The target is a DUF86 domain-containing protein from Thermoprotei.

Target sequence: MIINSLIESLGEYTKRLEELTLDDWRALYAGVYLLQIQAQALIDIVVKGCSELGLKVEGYVEAGKKLMDVGIISKEEFEFYRRVVGFRNIAVHAYASIDLEIVRRIITEREFERVYYLALKIVNELKKRGIDP

Starting antibody Fv, with heavy (H:) and light (L:) chains each numbered sequentially: VH: EVQLQESGPSLVKPSQTLSLTCSVTGDSVASNSWSWIRKFPGNKLEYMGYISYDGSATYHPSLKSRISITRDTSKNQHYLQLSSVTTEDTATYYCANYTLYYWGEGTLVTVSA VL: DIVLTQSPATLSVTPGDSVSLSCRASQSVGYYLHWYQQKSHESPRLLIKYALKSMSGIPSRFSGSGSGTDFTLSINSVETEDFGMYFCQQDEQDLRTFGGGTKLEIK

Backbone model:
């Protein structure tokens, strides 16, 4: 189903980020792109999860908050998700304003790994509630 | 390769302030977040806190009144201060990066009269 | 605080045996559970991140499983260099905690 396809794609993007060596400007911009599509995949999983639970949402941040309110994600996980939404908004709408030092930190500190494992937790929590991804 | 090295006194008297330095090579203190951990006799590990890349610090609640973590980005160092120490603060102190992948060698600090 | 309870406290084995080390959390930590090895006079070494991900350079005989509150570190065919302490650690919250450790020792 759609959620299974999204988690598989997110896993691939995460693997590509893990393999990335930041040795020149091309690798850094590949990192920007991979982070953007990784972020979008997580957001899509969150929004689709809300739809499958019958939760009405009008925005990406609200979708994450609703999953927190029903106990699928913790407060710390919601705060992390909100930062992911913030990054995606900059990457999509304000590309020229991207701070490449932030991109470098996300990759070198491996913060992108948390995106995948948050998504995996969400998928498994949905399965526990009878939602077949 | 990131390397971390703790330095400071190995013996501190009760009621004094324990002060340790972590020197970092192979990465910039300003670019990452950095942790302090201690291991008590009996192999119990306690996460003490971290300093974020933006200079703000977060501490274990049980230590919050006595702990300070700071940095000097020009020296590529970060620091631990623990005030009003007692013999219960005797431990091996480690610095590490935020994700706890890179650890220093550790330094034993004994608090005794 | 999230309490991590490791069992057994000590595990005595012969090289070649396969073993499992348990870590249980007082509340769900999702996948945010990590495993470290610490040998005598050494610093901790990260083995498994996010319950499941073996770190680069870690022998394939080490694997992690579990999520939520129940986690296992498995060592298939223990080698002599594997003896030492094993700790789990959670970072679901900024207030990170460690388990009490399992000592893996030669029988």
């Amino acid at each position: 189903m759609i959620i299974n396809s999204l988690i598989e794609s997110l896993g691939e993007y995460t693997k590509r980020l893990e393999e990335l060596t930041l040795d020149d400007w091309r690798a850094l911009y590949a990192g920007v792109y991979l982070l953007q599509i990784q972020a979008q995949a997580l957001i899509d999983i969150v929004v689709k999860g809300c739809s499958e639970l019958g939760l009405k949402v009008e925005g990406y941040v609200e979708a994450g908050k609703k999953l927190m309110d029903v106990g699928i994600i913790s407060k710390e996980e919601f705060e992390f998700y909100r930062r992911v939404v913030g990054f995606r908004n900059i990457a999509v709408h304000a590309y020229a304003s991207i701070d490449l030092e932030i991109v470098r930190r996300i990759i070198t500190e491996r913060e992108f790994e948390r995106v995948y494992y948050l998504a995996l937790k969400i998928v498994n929590e949905l399965k526990k509630r009878g939602i077949d991804p | 390769e990131v390397q971390l090295q703790e330095s400071g006194p190995s013996l501190v008297k009760p009621s004094q302030t324990l002060s340790l330095t972590c020197s970092v090579t192979g990465d910039s203190v300003a670019s990452n977040s950095w942790s302090w951990i201690r291991k008590f006799p009996g192999n119990k590990l306690e996460y003490m806190g971290y300093i974020s890349y933006d200079g703000s610090a977060t501490y274990h609640p049980s230590l919050k009144s006595r702990i300070s973590i700071t940095r000097d980005t020009s020296k590529n160092q970060h620091y631990l201060q623990l005030s009003s120490v007692t013999t219960e603060d005797t431990a091996t102190y480690y610095c590490a990066n935020y994700t706890l992948y890179y650890w220093g060698e550790g330094t034993l600090v004994t608090v005794s009269a | 605080d999230i309490v991590l309870t490791q069992s057994p406290a000590t595990l005595s084995v012969t090289p070649g045996d396969s073993v499992s080390l348990s870590c249980r959390a007082s509340q769900s930590v999702g996948y945010y559970l990590h495993w470290y090895q610490q040998k005598s006079h050494e610093s901790p070494r990260l083995l498994i991140k996010y319950a499941l991900k073996s770190m680069s350079g870690i022998p394939s005989r080490f694997s992690g499983s579990g999520s939520g509150t129940d986690f296992t570190l498995s060592i298939n065919s223990v080698e002599t260099e594997d003896f030492g302490m094993y700790f789990c650690q959670q970072d679901e919250q900024d207030l990170r905690t460690f388990g009490g450790g399992t000592k893996l020792e030669i029988k």

Every effect reported here rests on a computed assessment of a modelled interface, so neither structures nor outcomes are measurements.

The first variant changes H:Thr99 to Ser in CDR-H3, where the threonine only grazes target Glu109. The replacement is predicted to be deleterious, and the antibody can no longer be placed on the target with confidence. Serine keeps the hydroxyl but lacks the methyl group, which may weaken an already marginal contact. The starting design remains the current lead.

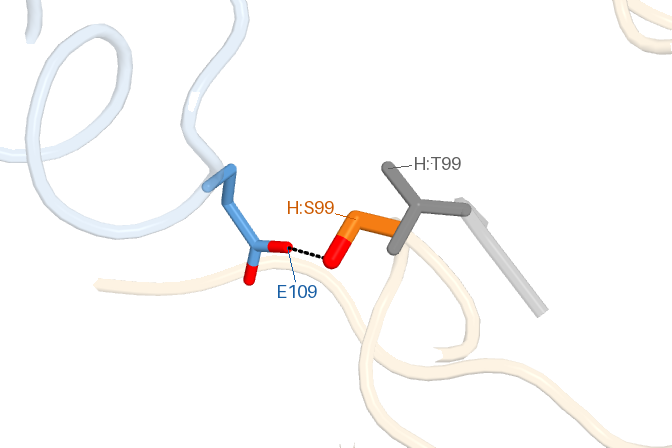
H:Thr99 to Ser beside target Glu109, with the old side chain in gray, the new one in orange and the target in blue. The close-ups each come from a single predicted structure, whose polar contacts are dashed; the description keeps to bonds found in a majority of the models.

The next variant changes H:Thr99 to Asn, again replacing the threonine that brushes Glu109. Here the predicted effect is strongly beneficial. The asparagine forms a hydrogen bond to the target backbone at Glu109, while elsewhere L:Tyr32 loses its hydrogen bond to target Glu77. An amide reaches farther than the hydroxyl of threonine or serine, which probably lets it donate to a backbone carbonyl without bringing charge near the glutamate. This variant becomes the current lead.

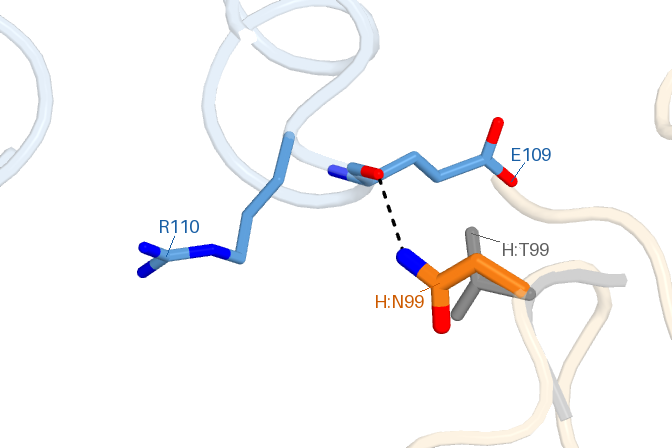
H:Thr99 to Asn, shown with target Glu109 and Arg110.

In CDR-H1, H:Asn32 rests against the same target Glu109. Changing H:Asn32 to His is predicted to be neutral. The histidine lies against target Thr108 and Glu109 and forms a hydrogen bond to the latter, yet these added contacts bring no clear advantage in this background. The current lead keeps its asparagine.

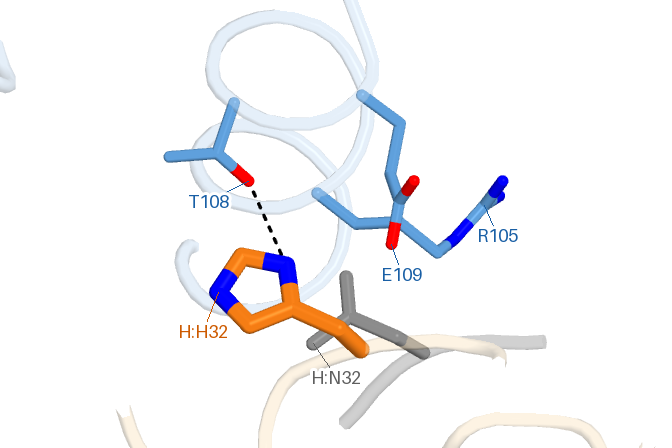
H:Asn32 to His, shown with target Arg105, Thr108 and Glu109.

On the light chain, L:Leu52 to Phe enlarges a CDR-L2 residue that makes only slight contact with target Leu120. The prediction is strongly deleterious, and no reliable binding arrangement emerges. A larger hydrophobic group looks reasonable beside a leucine, and the contacts do not explain the loss. The replacement is set aside.

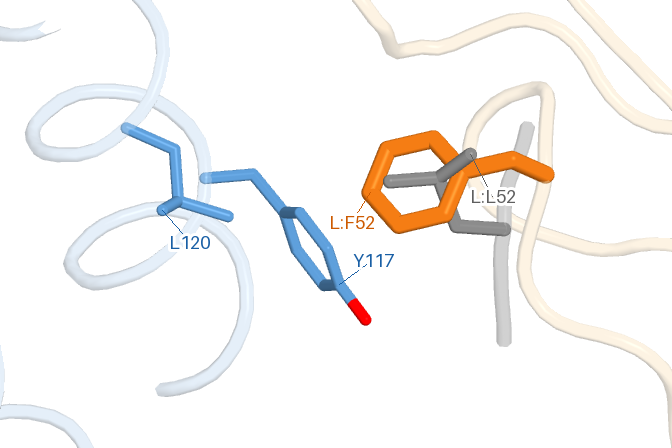
L:Leu52 to Phe, shown with target Tyr117 and Leu120.

Three replacements are then made together: H:Asn32 to His, H:Tyr98 to Lys and L:Leu52 to Phe. In the current lead, H:Asn32 lies against Glu109, H:Tyr98 in CDR-H3 has no consistent partner on the target, and L:Leu52 skims Leu120. The combination is predicted to be beneficial and becomes the current lead.

L:Phe52 now settles against target Tyr117 and Leu120. H:His32 lightly contacts Thr108 and Glu109, and H:Lys98 just reaches target Glu111. H:Asn99 gains a hydrogen bond to Glu111, while L:Tyr50 loses contact with target Arg114. The lysine may suit the acidic surroundings and the phenyl ring the hydrophobic patch, but no single replacement can take the credit. Two of the three were neutral or strongly deleterious alone, so their effects appear to depend on the residues that accompany them.

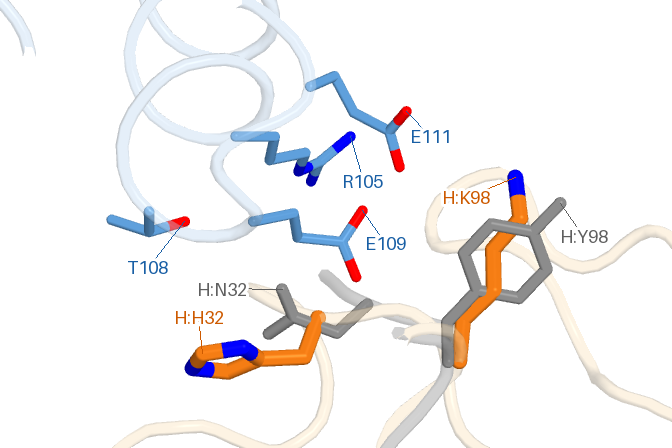
H:Asn32 to His and H:Tyr98 to Lys, shown with target Arg105, Thr108, Glu109 and Glu111.

L:Tyr31 to Asp alters a CDR-L1 residue that lies across target Tyr117, Leu120 and Lys121 and forms a hydrogen bond to Asn124. A strongly deleterious effect is predicted, with the position of the antibody left uncertain. The tyrosine spans successive turns of a target helix, offering a ring to the nonpolar surface and a hydroxyl for polar contact. Aspartate is probably too short and too costly to desolvate to do the same, even with a lysine nearby. The tyrosine stays.

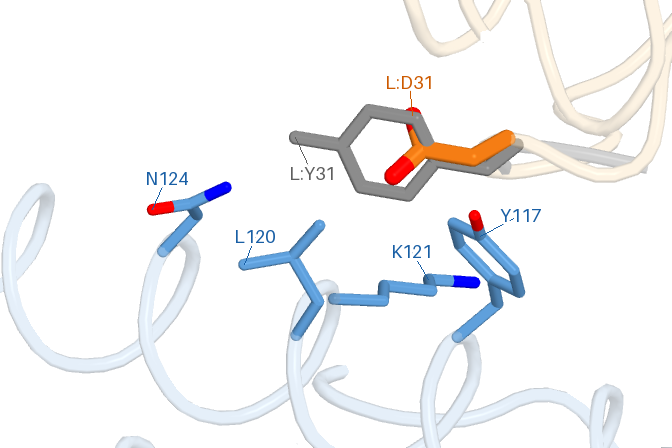
L:Tyr31 to Asp, laid onto the earlier design's pose, with target Tyr117, Leu120, Lys121 and Asn124.

Back in CDR-H3, H:Asn99 to Glu replaces the amide that forms hydrogen bonds to the Glu109 backbone and to Glu111. This variant is predicted to be deleterious. Both bonds disappear, leaving only a glancing contact with Glu109. An ionized carboxylate cannot donate hydrogen bonds, and it is likely to be repelled by the two target glutamates. The current lead retains asparagine.

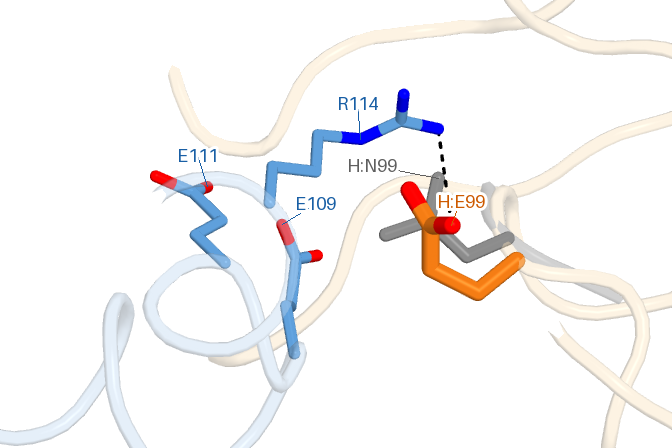
H:Asn99 to Glu, shown with target Glu109, Glu111 and Arg114.

L:Tyr32, in CDR-L1, leans against target Arg114 and forms a hydrogen bond to its backbone. For L:Tyr32 to Ser, the predicted effect is strongly deleterious, and the model yields no dependable complex. Serine preserves a hydroxyl but holds it much closer to the main chain. It probably can neither reach the target backbone nor replace the broad ring surface beside the arginine, and it is not carried forward.

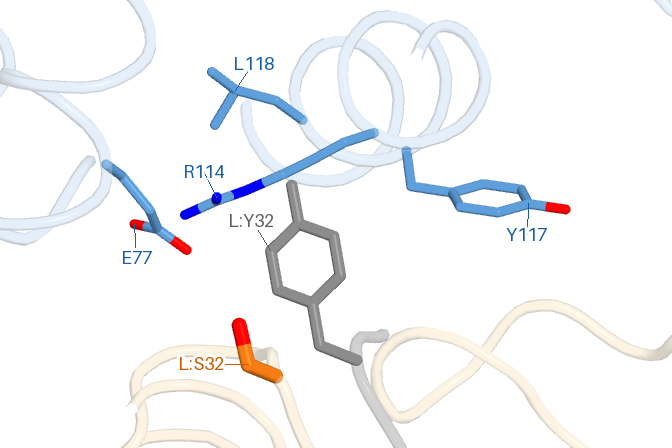
L:Tyr32 to Ser, shown with target Glu77, Arg114, Tyr117 and Leu118.

L:Tyr50 to Glu changes a CDR-L2 residue whose ring sits against target Glu113 and Tyr117. The replacement is predicted to be strongly deleterious, leaving no convincing placement of the antibody. Loss of the aromatic surface is a likely cause, and a negative charge next to Glu113 may add to the penalty. The current lead is unchanged.

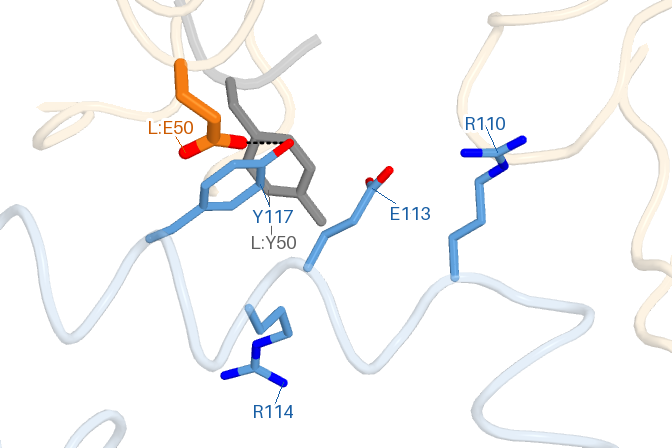
L:Tyr50 to Glu, shown with target Arg110, Glu113, Arg114 and Tyr117.

Farther along CDR-L2, L:Met55 to Val replaces a residue that makes no lasting contact with the target. A beneficial effect is predicted. The valine does not engage the target either, but nearby contacts shift. The framework residue L:Lys49 gains a salt bridge to Glu113, although it also approaches the like charge of target Arg110. L:Tyr50 regains its contact with Arg114, and L:Lys53 gives up a salt bridge to target Glu18. The effect therefore seems indirect, perhaps because the shorter, branched side chain changes how the loop sits. This variant becomes the current lead.

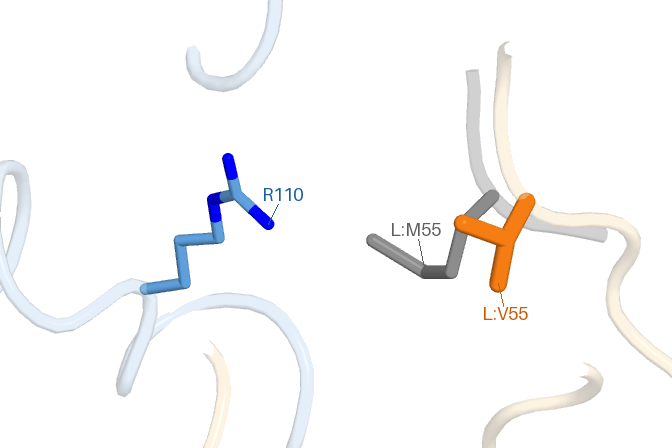
L:Met55 to Val, shown with target Arg110.

Another variant combines L:Val29 to Ile in CDR-L1 with L:Gln93 to Lys and L:Asp94 to Ser in CDR-L3. Of the original residues, only L:Gln93 regularly meets the target, brushing Glu76. Together, the replacements are predicted to be deleterious. L:Lys93 forms a salt bridge to Glu76, while the other two positions still lack stable contacts. However, L:Glu92 stops resting against Glu76 and instead has its charge unfavorably close to it, and L:Tyr50 loses Arg114. These changes may outweigh the new salt bridge, though the blame cannot be assigned to one replacement. None of the three is kept.

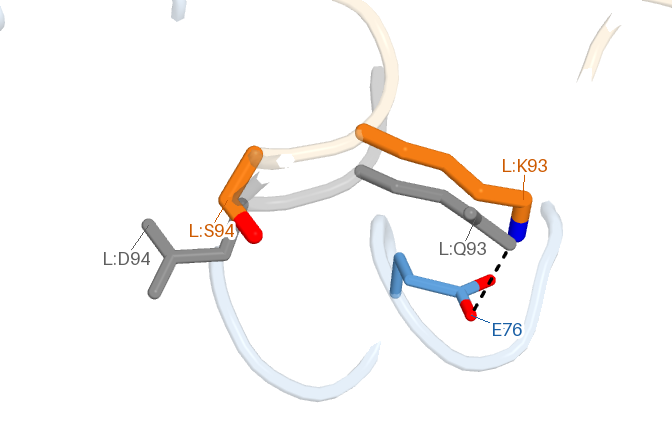
L:Gln93 to Lys and L:Asp94 to Ser, shown with target Glu76.

The replacements H:His32 to Asn, H:Asn99 to Thr and L:Phe52 to Leu return three positions to their starting residues. In the current lead, the histidine grazes Thr108 and Glu109, the asparagine bonds to the Glu109 backbone and Glu111, and the phenylalanine covers Tyr117 and Leu120. The predicted result is strongly deleterious.

H:Asn32 forms a hydrogen bond to Thr108 and lies against Glu109, but H:Thr99 makes neither of the former hydrogen bonds and L:Leu52 has no persistent target contact. Elsewhere, L:Lys49 gains packing against Glu113 and L:Glu92 comes near the like charge of Glu76. The losses at H:99 and L:52 plausibly contribute, although this variant cannot separate them. The current lead stands.

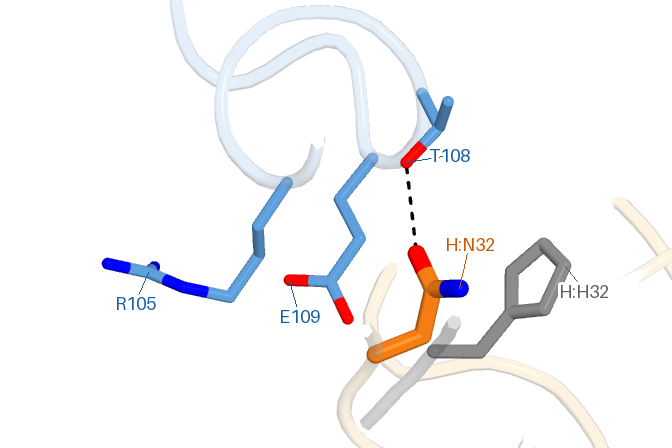
H:His32 to Asn, shown with target Arg105, Thr108 and Glu109.

L:Phe52 to Tyr adds a hydroxyl to the ring that lies against Tyr117 and Leu120. This small addition is predicted to be deleterious. The tyrosine touches the same two target residues, so the contacts offer no clear explanation. One possibility is that the hydroxyl sheds water without finding a hydrogen-bond partner. Phenylalanine is retained.

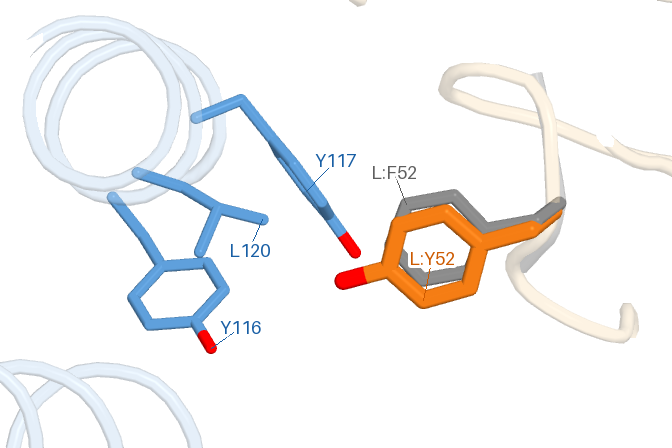
L:Phe52 to Tyr, shown with target Tyr116, Tyr117 and Leu120.

H:His32 to Asn is next made alone, removing the ring that lightly touches Thr108 and Glu109. The prediction is deleterious. Although the asparagine gains a hydrogen bond to Thr108, H:Tyr101 loses its hydrogen bond to Glu113, L:Tyr50 loses contact with Arg114, and L:Glu92 no longer rests against Glu76. Histidine may help set the orientation of the whole Fv. Since it was neutral when first introduced, that advantage seems to depend on the later replacements. It remains in the current lead.

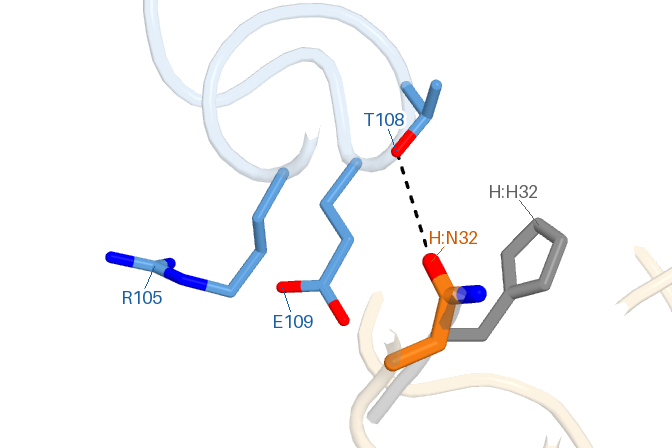
H:His32 to Asn as a single replacement, shown with target Arg105, Thr108 and Glu109.

L:Tyr50 to Ala trims a side chain that now contacts Glu113, Arg114 and Tyr117. The variant is predicted to be strongly deleterious, and its binding arrangement cannot be established. Alanine adds no charge, yet it fares badly just as glutamate did, which suggests that losing the large side chain is enough to undermine the modelled interface. The tyrosine is kept.

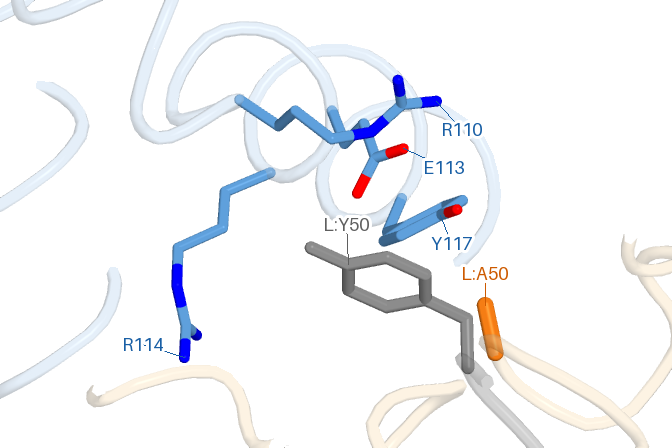
L:Tyr50 to Ala, shown with target Arg110, Glu113, Arg114 and Tyr117.

In CDR-H3, H:Tyr101 to Arg replaces a residue that lies against Arg110 and forms a hydrogen bond to Glu113. The predicted effect is neutral. Despite its complementary charge, the arginine only skims Glu113. Meanwhile, L:Tyr50 gains a hydrogen bond to that glutamate, L:Gln93 settles against Glu76, and L:Lys49 is no longer close to Arg110. These adjustments may offset the lost contacts, and the current lead stays as it is.

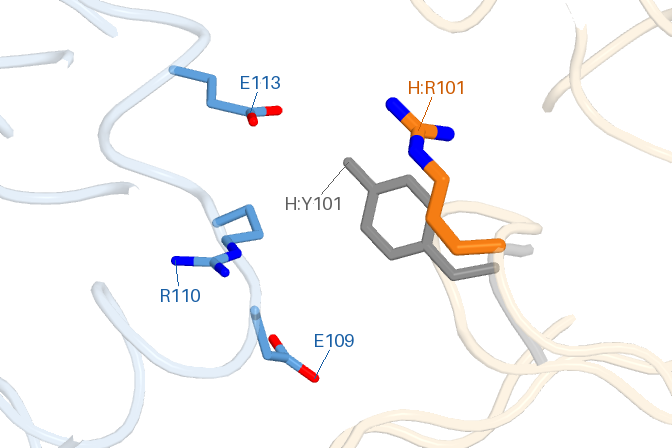
H:Tyr101 to Arg, shown with target Glu109, Arg110 and Glu113.

The best design overall carries H:Asn32 to His, H:Tyr98 to Lys, H:Thr99 to Asn, L:Leu52 to Phe and L:Met55 to Val. Together they are predicted to be strongly beneficial relative to the start, and the interface is modelled with confidence.

Its sequence is: VH: EVQLQESGPSLVKPSQTLSLTCSVTGDSVASHSWSWIRKFPGNKLEYMGYISYDGSATYHPSLKSRISITRDTSKNQHYLQLSSVTTEDTATYYCANKNLYYWGEGTLVTVSA VL: DIVLTQSPATLSVTPGDSVSLSCRASQSVGYYLHWYQQKSHESPRLLIKYAFKSVSGIPSRFSGSGSGTDFTLSINSVETEDFGMYFCQQDEQDLRTFGGGTKLEIK

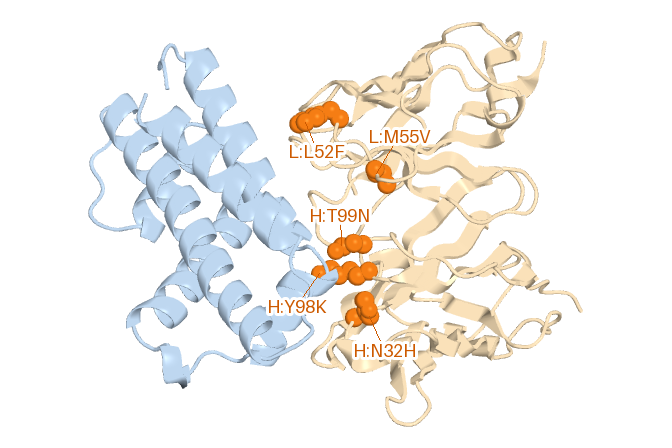
The whole final complex, with the target in pale blue, the antibody in pale orange and the side chains that differ from the start as orange spheres.

Against this target, the predictions favor aromatic side chains along the helical surface from Glu113 to Asn124. L:Tyr31, L:Tyr32 and L:Tyr50 appear to carry this part of the interface, with tyrosine supplying both reach and a broad packing surface. Beside Tyr117 and Leu120, L:52 does better with phenylalanine than with tyrosine, although phenylalanine is favored only in the company of other replacements. At the acidic patch around target Glu109 and Glu111, the preference is for an uncharged hydrogen-bond donor of suitable length, H:Asn99. Histidine at H:32 and valine at L:55 seem to help indirectly, while the contribution of H:Lys98 is never isolated.

The modelled interface also includes a salt bridge from L:Asp91 to target Arg114, contacts from H:Ala30 and H:Tyr53 to Arg105, and hydrogen bonds from H:Ser33 to Glu109 and L:Glu92 to Ser74, none of them tested by replacement. The predictions argue against small or acidic residues in place of the three light-chain tyrosines, and against serine, threonine or glutamate at H:99. They also give little reason to add a salt bridge or hydrogen bond when it comes at the expense of packing elsewhere.